# Substitutions in a minibinder against a bacterial thioredoxin domain-containing protein

The target was a bacterial thioredoxin domain-containing protein, possibly just one domain of it, and the binder was an 80-residue minibinder.

Target sequence: MDNLIQLITPDNFSEEVIYEKKPVLLFCMPQDDDFSSQIKSITDIARHYGTELKVGYLEEDSIEIFKKRLGFSGTPTYLFFLEGKEINRLLGLTDHTRLEKFVFEIMEQAAGESAETS

Starting binder: MRAADLLTEDMKRRARERILEFLRSGEPRNPFRFVRELAGELAREVVGESGFPEARLTNAFARVLRDLYFDAKEELEAAQ

Predicted starting complex, target first:
């Protein structure tokens, strides 16, 4: 699973998230009792989207740094970045279908930004 | 008239069949890309008579097909 989900630290955040040209889905939570269900869902999404989506796990030991830097207070939190900007977030425990819809709709928004068609 | 109005019930039925085929295959493939490619195929069926650019038709159809995709997925999961 580690090959599908990249570890994101405060040190590599700019390179892996801000300067990444493809969409980035970030996942933040401690590795507690709920972790296994959430990681299963996000891993399945990473597998289906392949190289068209970067999926990152925010380093557990840095959760408080990321809360302050990115402006969230609870976990789990999912953040979606496009071209270095956060364009949406999903707060709290979720199920596989809700996370799938979240990702799908944001990929759709990114494609719809083809300015010539609007 | 809106671009989405050109997506007929017959086109939706055919799209649903293609979506079910995709879902039953079990291969981990990008569902967003699949839906957009299918929307483009349908857009090309009507673009010549429509007055809309192909990209406009594809975008409008893809939004409808997204709903069909998740509806079909729910049906397959309920059938287990």
């Amino acid at each position: 699973m580690d090959n599908l989900i990249q570890l994101i630290t405060p040190d590599n955040f700019s390179e892996e998230v801000i300067y990444e040209k493809k969409p980035v889905l970030l996942f933040c939570m401690p590795q507690d009792d709920d972790f296994s269900s959430q990681i299963k869902s996000i891993t399945d999404i990473a597998r289906h989207y392949g190289t068209e989506l970067k999926v990152g796990y925010l380093e557990e030991d840095s959760i408080e740094i990321f809360k302050k830097r990115l402006g969230f207070s609870g976990t789990p939190t999912y953040l979606f970045f496009l071209e270095g900007k956060e364009i949406n977030r999903l707060l709290g425990l979720t199920d596989h279908t809700r996370l799938e819809k979240f990702v799908f709709e944001i990929m759709e928004q990114a494609a719809g930004e083809s300015a010539e068609t609007s | 008239m809106r671009a989405a109005d050109l997506l007929t019930e017959d086109m939706k039925r055919r799209a649903r069949e293609r979506i079910l085929e995709f879902l039953r295959s079990g291969e981990p493939r990008n569902p967003f890309r699949f839906v957009r490619e299918l929307a483009g195929e349908l857009a090309r069926e009507v673009v010549g008579e429509s007055g809309f650019p192909e990209a406009r038709l594809t975008n409008a159809f893809a939004r409808v097909l997204r709903d069909l995709y998740f509806d079909a997925k729910e049906e397959l999961e309920a059938a287990q």

The site on the target was mostly helical. R47, H48 and Y49 formed one side, next to the loop residue E52. The other side ran from T97 to E116, with hydrophobic F104, M107 and A111 set among charged residues such as E100, K101, E105 and E108.

At the start, the binder's loop residue P28 rested on target R47 and H48. Its neighbour N30 made a backbone hydrogen bond to H48, touched Y49 and hydrogen-bonded to E52. From binder helix 2, P31, F32 and V35 covered the patch around Y49 and F104, while R33 paired with E52. Helix 3 placed F70 against E100, K101 and F104, with salt bridges from R66 to E108 and from K73 to E100.

The effect of each sequence change was inferred from a predicted complex, so structures and outcomes alike were computed, not measured. Every step modified the binder and was compared with the running best.

## Step 1: P28→A, A62→G

With P28→A and A62→G, the design came out ahead in the prediction and became the running best. In the loop, alanine kept proline's contact with target R47 but lost the one with H48. Position 62, in helix 3, only grazed target E108 before and after. Both residues became smaller and no contact was added, so the contacts did not explain the gain.

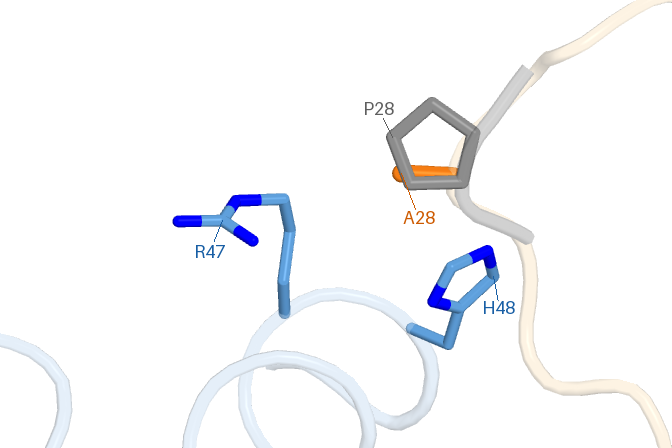
P28→A beside target R47 and H48, with the old side chain gray, the new one orange and target residues blue. In every panel, a dashed line is a polar contact in that particular model; only those that persist from model to model count as bonds in the text.

## Step 2: L7→V, S25→D, E27→K, E37→S

Predicted affinity rose with L7→V, S25→D, E27→K and E37→S, and all four were carried forward. Binder positions 7, 25 and 37 had no consistent contact with the target, and loop position 27 merely brushed target H48 as either residue. A less negative binder might suit this glutamate-rich site, but no direct contact accounted for the result.

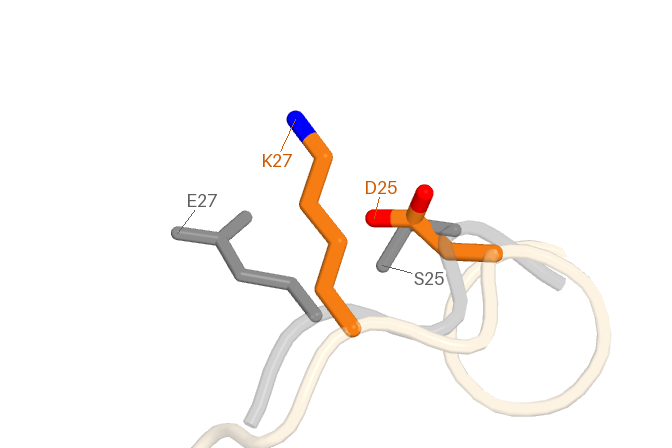
E27→K and S25→D, with no target residue near enough to be drawn.

## Step 3: R29→Q, P31→I, A60→Y, R66→I

This combination ranked far worse and was dropped. Isoleucine at 66 still lay against target F104 and E108 but could not form arginine's salt bridge. Isoleucine at 31 added contacts with target H48 and F104, while binder F32 lost F104 and N30 lost its hydrogen bond to E52. Q29 and Y60 stayed clear of the target. A new bridge from binder R36 to E108 evidently did not make up for the losses.

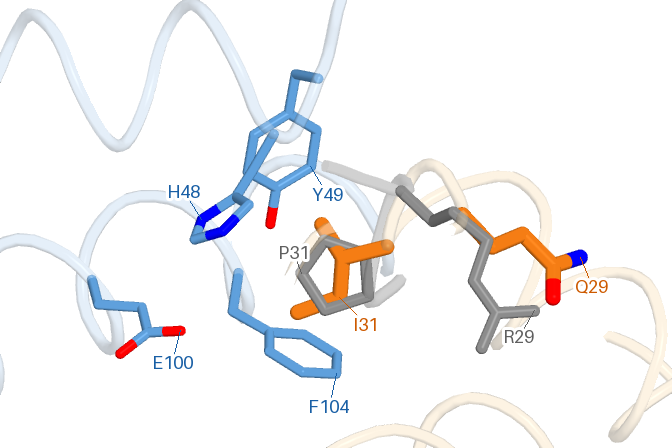
P31→I and R29→Q with target H48, Y49, E100 and F104.

## Step 4: P31→K, N59→K, F70→I, E77→R

These four substitutions were predicted to impair binding severely, and no reliable binding mode emerged. P31 had sat on target Y49, and F70 on E100, K101 and F104. Putting a charge at the first and removing the ring from the second plausibly disrupted the hydrophobic centre. Binder positions 59 and 77 had made little or no contact.

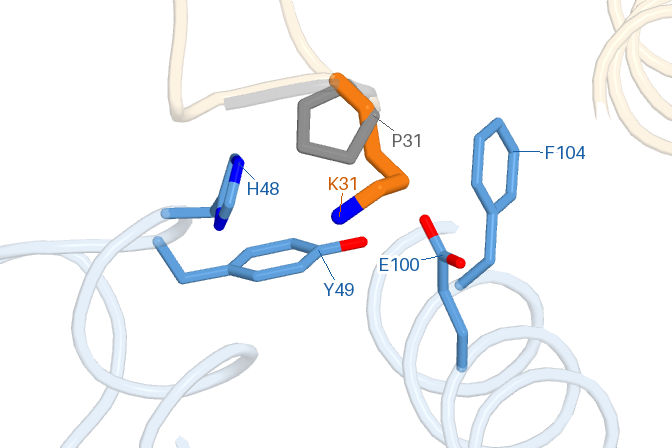
P31→K laid onto the earlier design's pose, with target H48, Y49, E100 and F104.

## Step 5: N30→V, R36→K, R66→D, Y69→F

The variant came out far behind in the prediction and could not be placed on the target with confidence. Valine lacked the amide through which binder N30 could hydrogen-bond to target E52. Aspartate at 66 replaced the partner of target E108 with a like charge. Either seemed a likelier cause than the conservative changes at 36 and 69, which had hardly engaged the target.

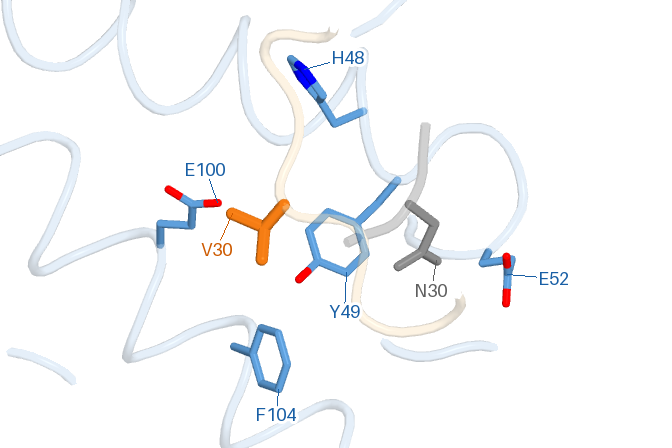
N30→V laid onto the earlier design's pose, with target H48, Y49, E52, E100 and F104.

## Step 6: L6→Y, E21→D, R33→K, L38→I

This set ranked better and became the running best. Lysine at 33, in helix 2, preserved arginine's packing and salt bridge with target E52, while positions 6, 21 and 38 made no lasting target contact. Elsewhere, binder R36 settled against target A111, and R66 gained a salt bridge to E105 alongside the one to E108. Those additions may have helped, though no single substitution could be credited.

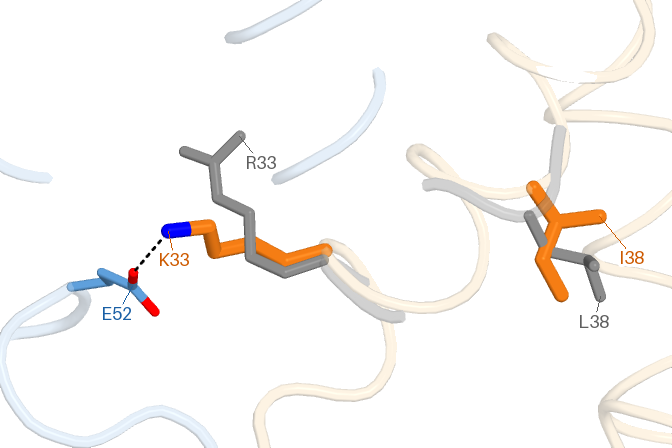
R33→K and L38→I with target E52.

## Step 7: S37→R, N59→S, R66→Y, K73→R

Predicted affinity fell sharply with these four, leaving the binder's placement uncertain, so the step 6 design stayed. Tyrosine could not reproduce the salt bridges from binder R66 to target E105 and E108, which made it the main suspect. K73→R retained the positive charge that had faced target E100, and positions 37 and 59 had been peripheral.

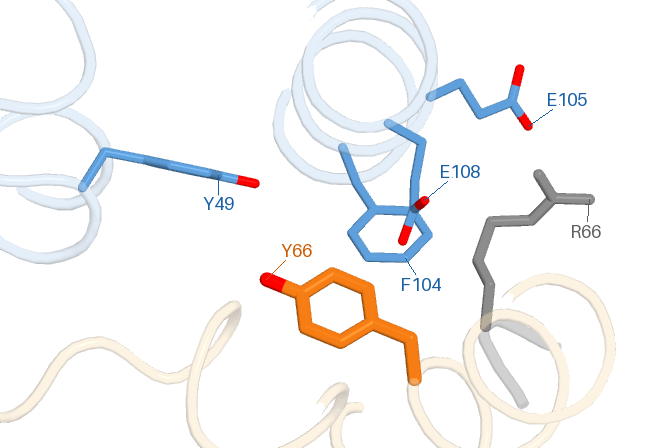
R66→Y with target Y49, F104, E105 and E108.

## Step 8: A28→S, R29→G, F32→Y, K33→R

Together, these came out behind in the prediction. Serine at 28 lost the contacts with target R47 and H48 that alanine made in the running best. Tyrosine at 32 hydrogen-bonded to target E113 but left Y49, and binder R66 lost its bridge to E105. R33 still paired with E52, and G29 remained marginal. Binder R36 and N59 also reached E113, suggesting an unproductive shift toward that edge of the site.

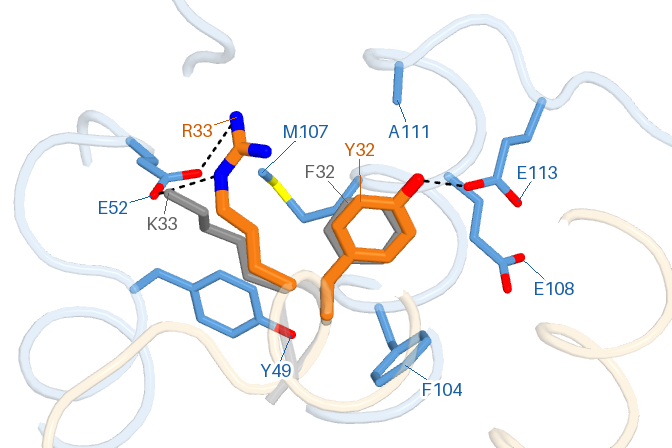
F32→Y and K33→R with target Y49, E52, F104, M107, E108, A111 and E113.

## Step 9: A28→V, P31→M, F32→Y, N59→R

The design carrying these four ranked much worse. V28 and Y32 kept their predecessors' partners, methionine at 31 spread from target Y49 onto H48, E100 and F104, and R59 reached E113. Binder R36 lost A111, but the contacts did not explain so large a drop. More contact was not enough to give a better prediction.

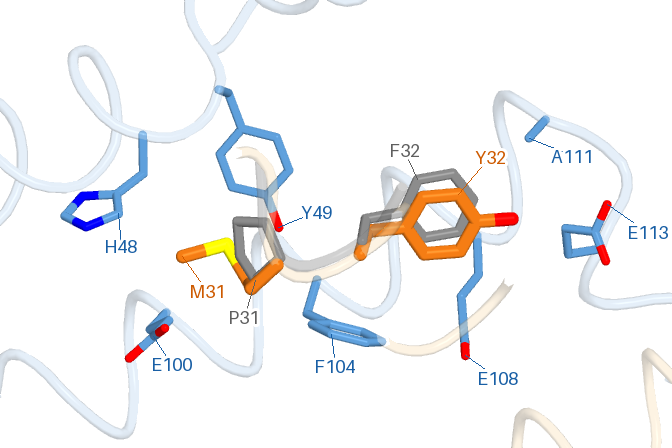
F32→Y and P31→M with target H48, Y49, E100, F104, E108, A111 and E113.

## Step 10: A28→I, N30→V, V35→K, R66→M

Here predicted affinity fell steeply, and no dependable complex was obtained. Binder V35, in helix 2, had rested on target F104, a poor neighbour for a charged lysine. Methionine at 66 had roughly arginine's reach without its charge, and V30 again removed a polar side chain near target E52. With position 28 enlarged too, the blame could not be divided.

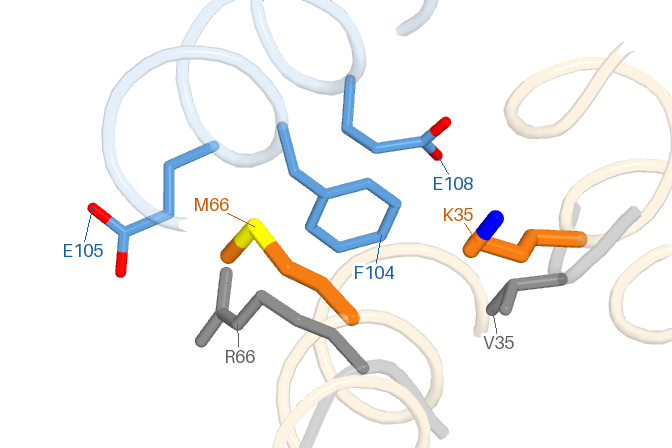
R66→M and V35→K with target F104, E105 and E108.

## Step 11: K33→Q, F70→V

K33→Q and F70→V were predicted to impair binding greatly, with no well-defined pose remaining. Glutamine removed the charge that paired with target E52. Valine was probably too short to replace the ring that had spanned target E100, K101 and F104. Either loss, or both, could have been responsible.

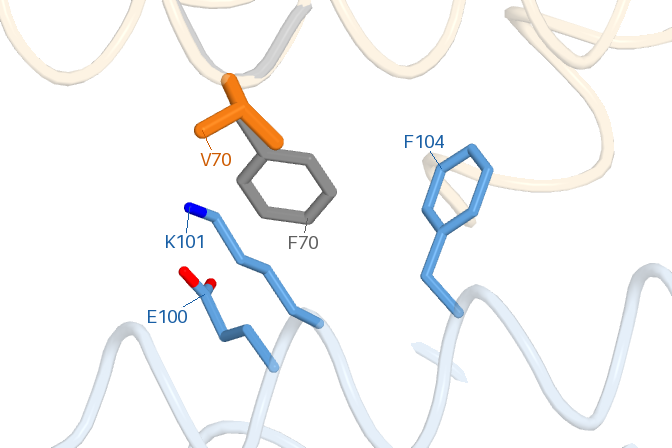
F70→V laid onto the earlier design's pose, with target E100, K101 and F104.

## Step 12: N30→A, K73→R

The pair N30→A and K73→R ranked worse. Alanine kept the backbone hydrogen bond to target H48, which needs no side chain, but lost the Y49 contact and the hydrogen bond to E52. Binder R29 took over from A28 against R47 and H48, and F32 left Y49. Since R73 kept the E100 bridge and added a hydrogen bond to target H96, the rearranged loop was the likelier cause.

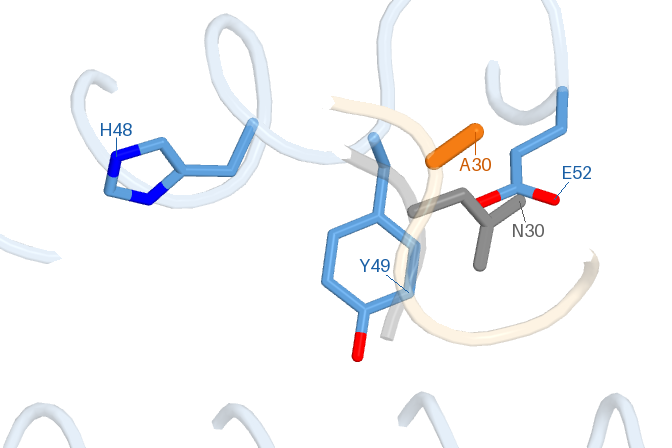
N30→A with target H48, Y49 and E52.

## Step 13: P31→L, G62→M

With P31→L and G62→M, the binder came out behind in the prediction. Leucine stayed on target Y49 and made backbone hydrogen bonds with H48 and E52, while methionine reached F104 and E108. However, binder A28 came away from R47 and H48, and N30 from Y49. Proline's compact, rigid ring at the start of helix 2 may have helped position the preceding loop, although the extra bulk at 62 could also have moved it.

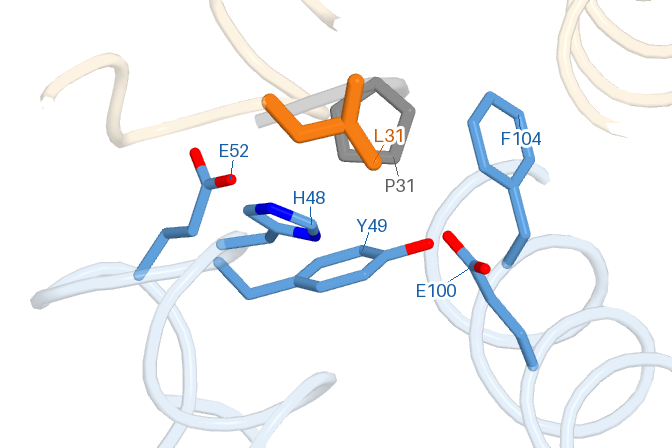
P31→L with target H48, Y49, E52, E100 and F104.

## Step 14: F32→L, G48→A

Predicted affinity fell with F32→L and G48→A. Leucine held on to target F104, M107 and E108 but no longer reached Y49 or A111. The N30 hydrogen bond to target E52 and the R66 bridge to E105 also disappeared. Binder position 48, in helix 2, stayed off the target, so a poorer fit at 32 was the simpler explanation, though an effect on the fold remained possible.

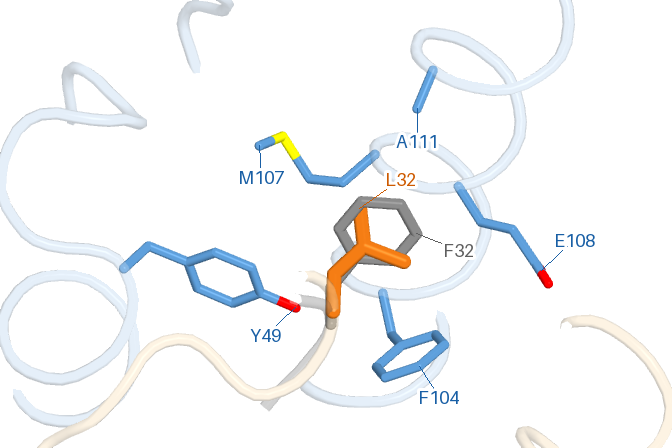
F32→L with target Y49, F104, M107, E108 and A111.

## Step 15: F32→L, R36→I, F70→W, K73→R

This variant ranked far worse and had no convincing position on the target. Both binder phenylalanines flanking target F104 changed at once, one to a smaller residue and one to a larger. R36, which had touched target A111, was replaced too. F32→L and K73→R had each appeared in milder losses, so F70→W, R36→I or the accumulation probably deepened this one.

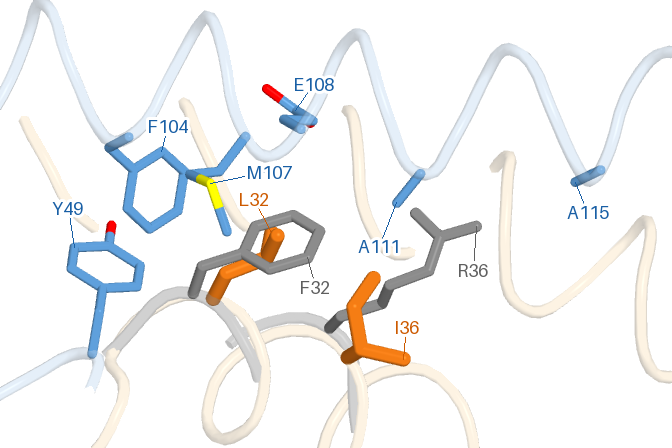
F32→L and R36→I with target Y49, F104, M107, E108, A111 and A115.

## Step 16: R29→T, N30→E, K73→E, E77→R

These substitutions were predicted to impair binding. Glutamate at 73 turned the salt bridge with target E100 into a close pairing of like charges. E30 kept the backbone bond to target H48 and found T51, but lost Y49 and the hydrogen bond to E52. T29 leaned on H48 as binder A28 withdrew, and R77 only skimmed target H96 and T97. Adding acids beside target glutamates probably contributed to the loss.

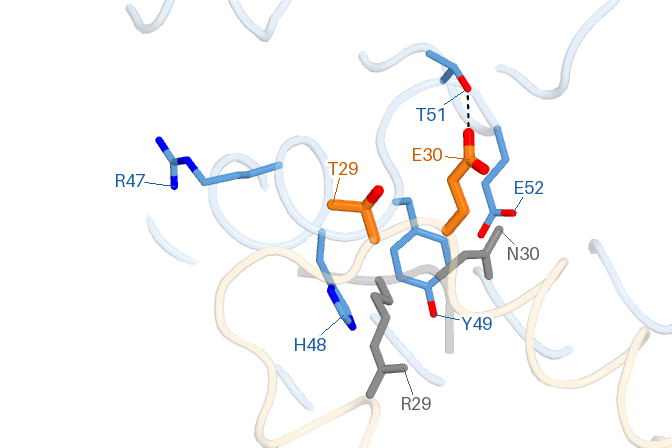
N30→E and R29→T with target R47, H48, Y49, T51 and E52.

## Step 17: R29→M, P31→V, N59→G, F70→G

The prediction put this design far behind, without a trustworthy pose. Glycine at 70 removed the whole side chain that had covered target E100, K101 and F104, and would be expected to weaken helix 3. Valine replaced the proline on target Y49. Binder positions 29 and 59 had only fringe contacts and seemed less likely culprits.

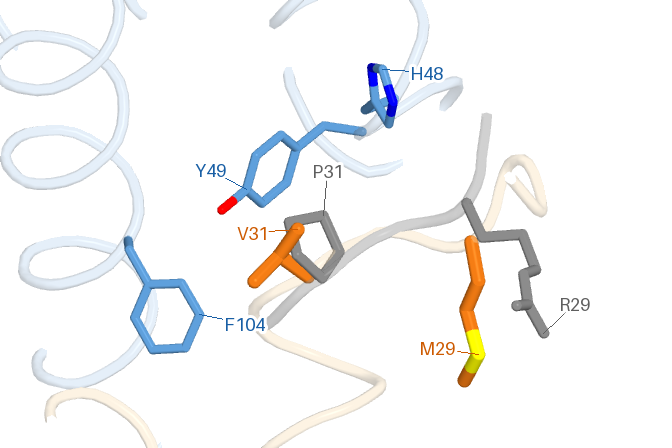
P31→V and R29→M laid onto the earlier design's pose, with target H48, Y49 and F104.

## Step 18: V7→L, A28→P, S37→R, A55→R

Predicted affinity was essentially unchanged with this set, and the running best was retained. Proline at 28 touched target R47 and H48 as alanine had, R55 in helix 3 settled on target A115, and positions 7 and 37 made no steady contact. Binder P31 gained F104, while F32 lost Y49 and R36 lost A111. Those lost contacts therefore looked dispensable here, and alanine at 28 showed no clear advantage over proline.

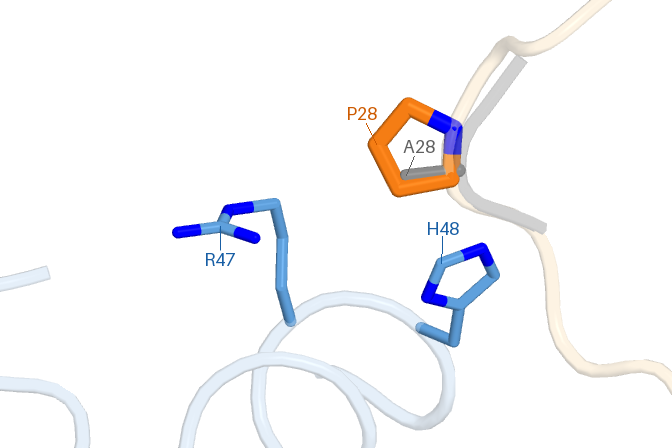
A28→P with target R47 and H48.

## Step 19: R29→D, N30→E, F32→E, N59→D

With these four acidic residues, the design ranked far worse and its placement was unresolved. Glutamate at 32 put a charge where a ring had lain among target Y49, F104, M107 and A111, close to E108. E30 introduced another where asparagine had bonded to target E52. Lost hydrophobic packing and charge repulsion were both plausible causes.

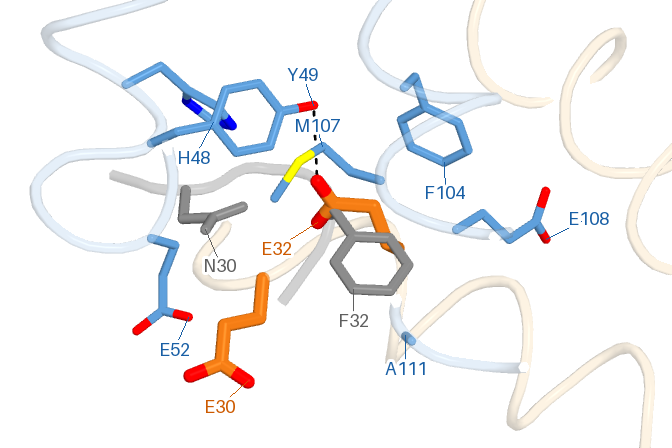
F32→E and N30→E with target H48, Y49, E52, F104, M107, E108 and A111.

## The final design

The best design overall came from step 6 and carried the substitutions of steps 1, 2 and 6. It ranked far better than the start, with a confidently predicted interface. Most of its changes lay outside the main contacts, and the reasons they helped remained largely unclear.

Final binder: MRAADYVTEDMKRRARERILDFLRDGKARNPFKFVRSIAGELAREVVGESGFPEARLTNAFGRVLRDLYFDAKEELEAAQ

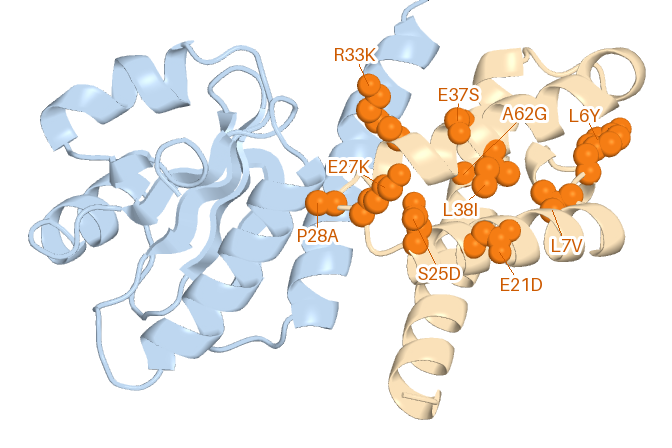
The final complex, with the target pale blue, the binder pale orange and side chains that differ from the start as orange spheres.

## What this target wants from a binder

The predictions favored a hydrophobic centre around target Y49 and F104, supplied by binder P31, F32, V35 and F70. Every variant that replaced one of these ranked worse, and every variant altered at 70 lost a reliable pose. Just before helix 2, they favored asparagine at 30, bonding to target H48 and E52, and a compact alanine or proline at 28.

Around that centre, they favored positive side chains facing the target's glutamates: lysine or arginine at 33 for E52, arginine at 66 for E105 and E108, and lysine at 73 for E100. All variants lacking R66 ranked far worse.

The predictions argued against acids facing those glutamates, charges in the hydrophobic centre, resized aromatic residues and bulkier replacements for P31, even when these added contacts. Because substitutions always came in groups, these preferences were inferred from recurring patterns and were not isolated effects.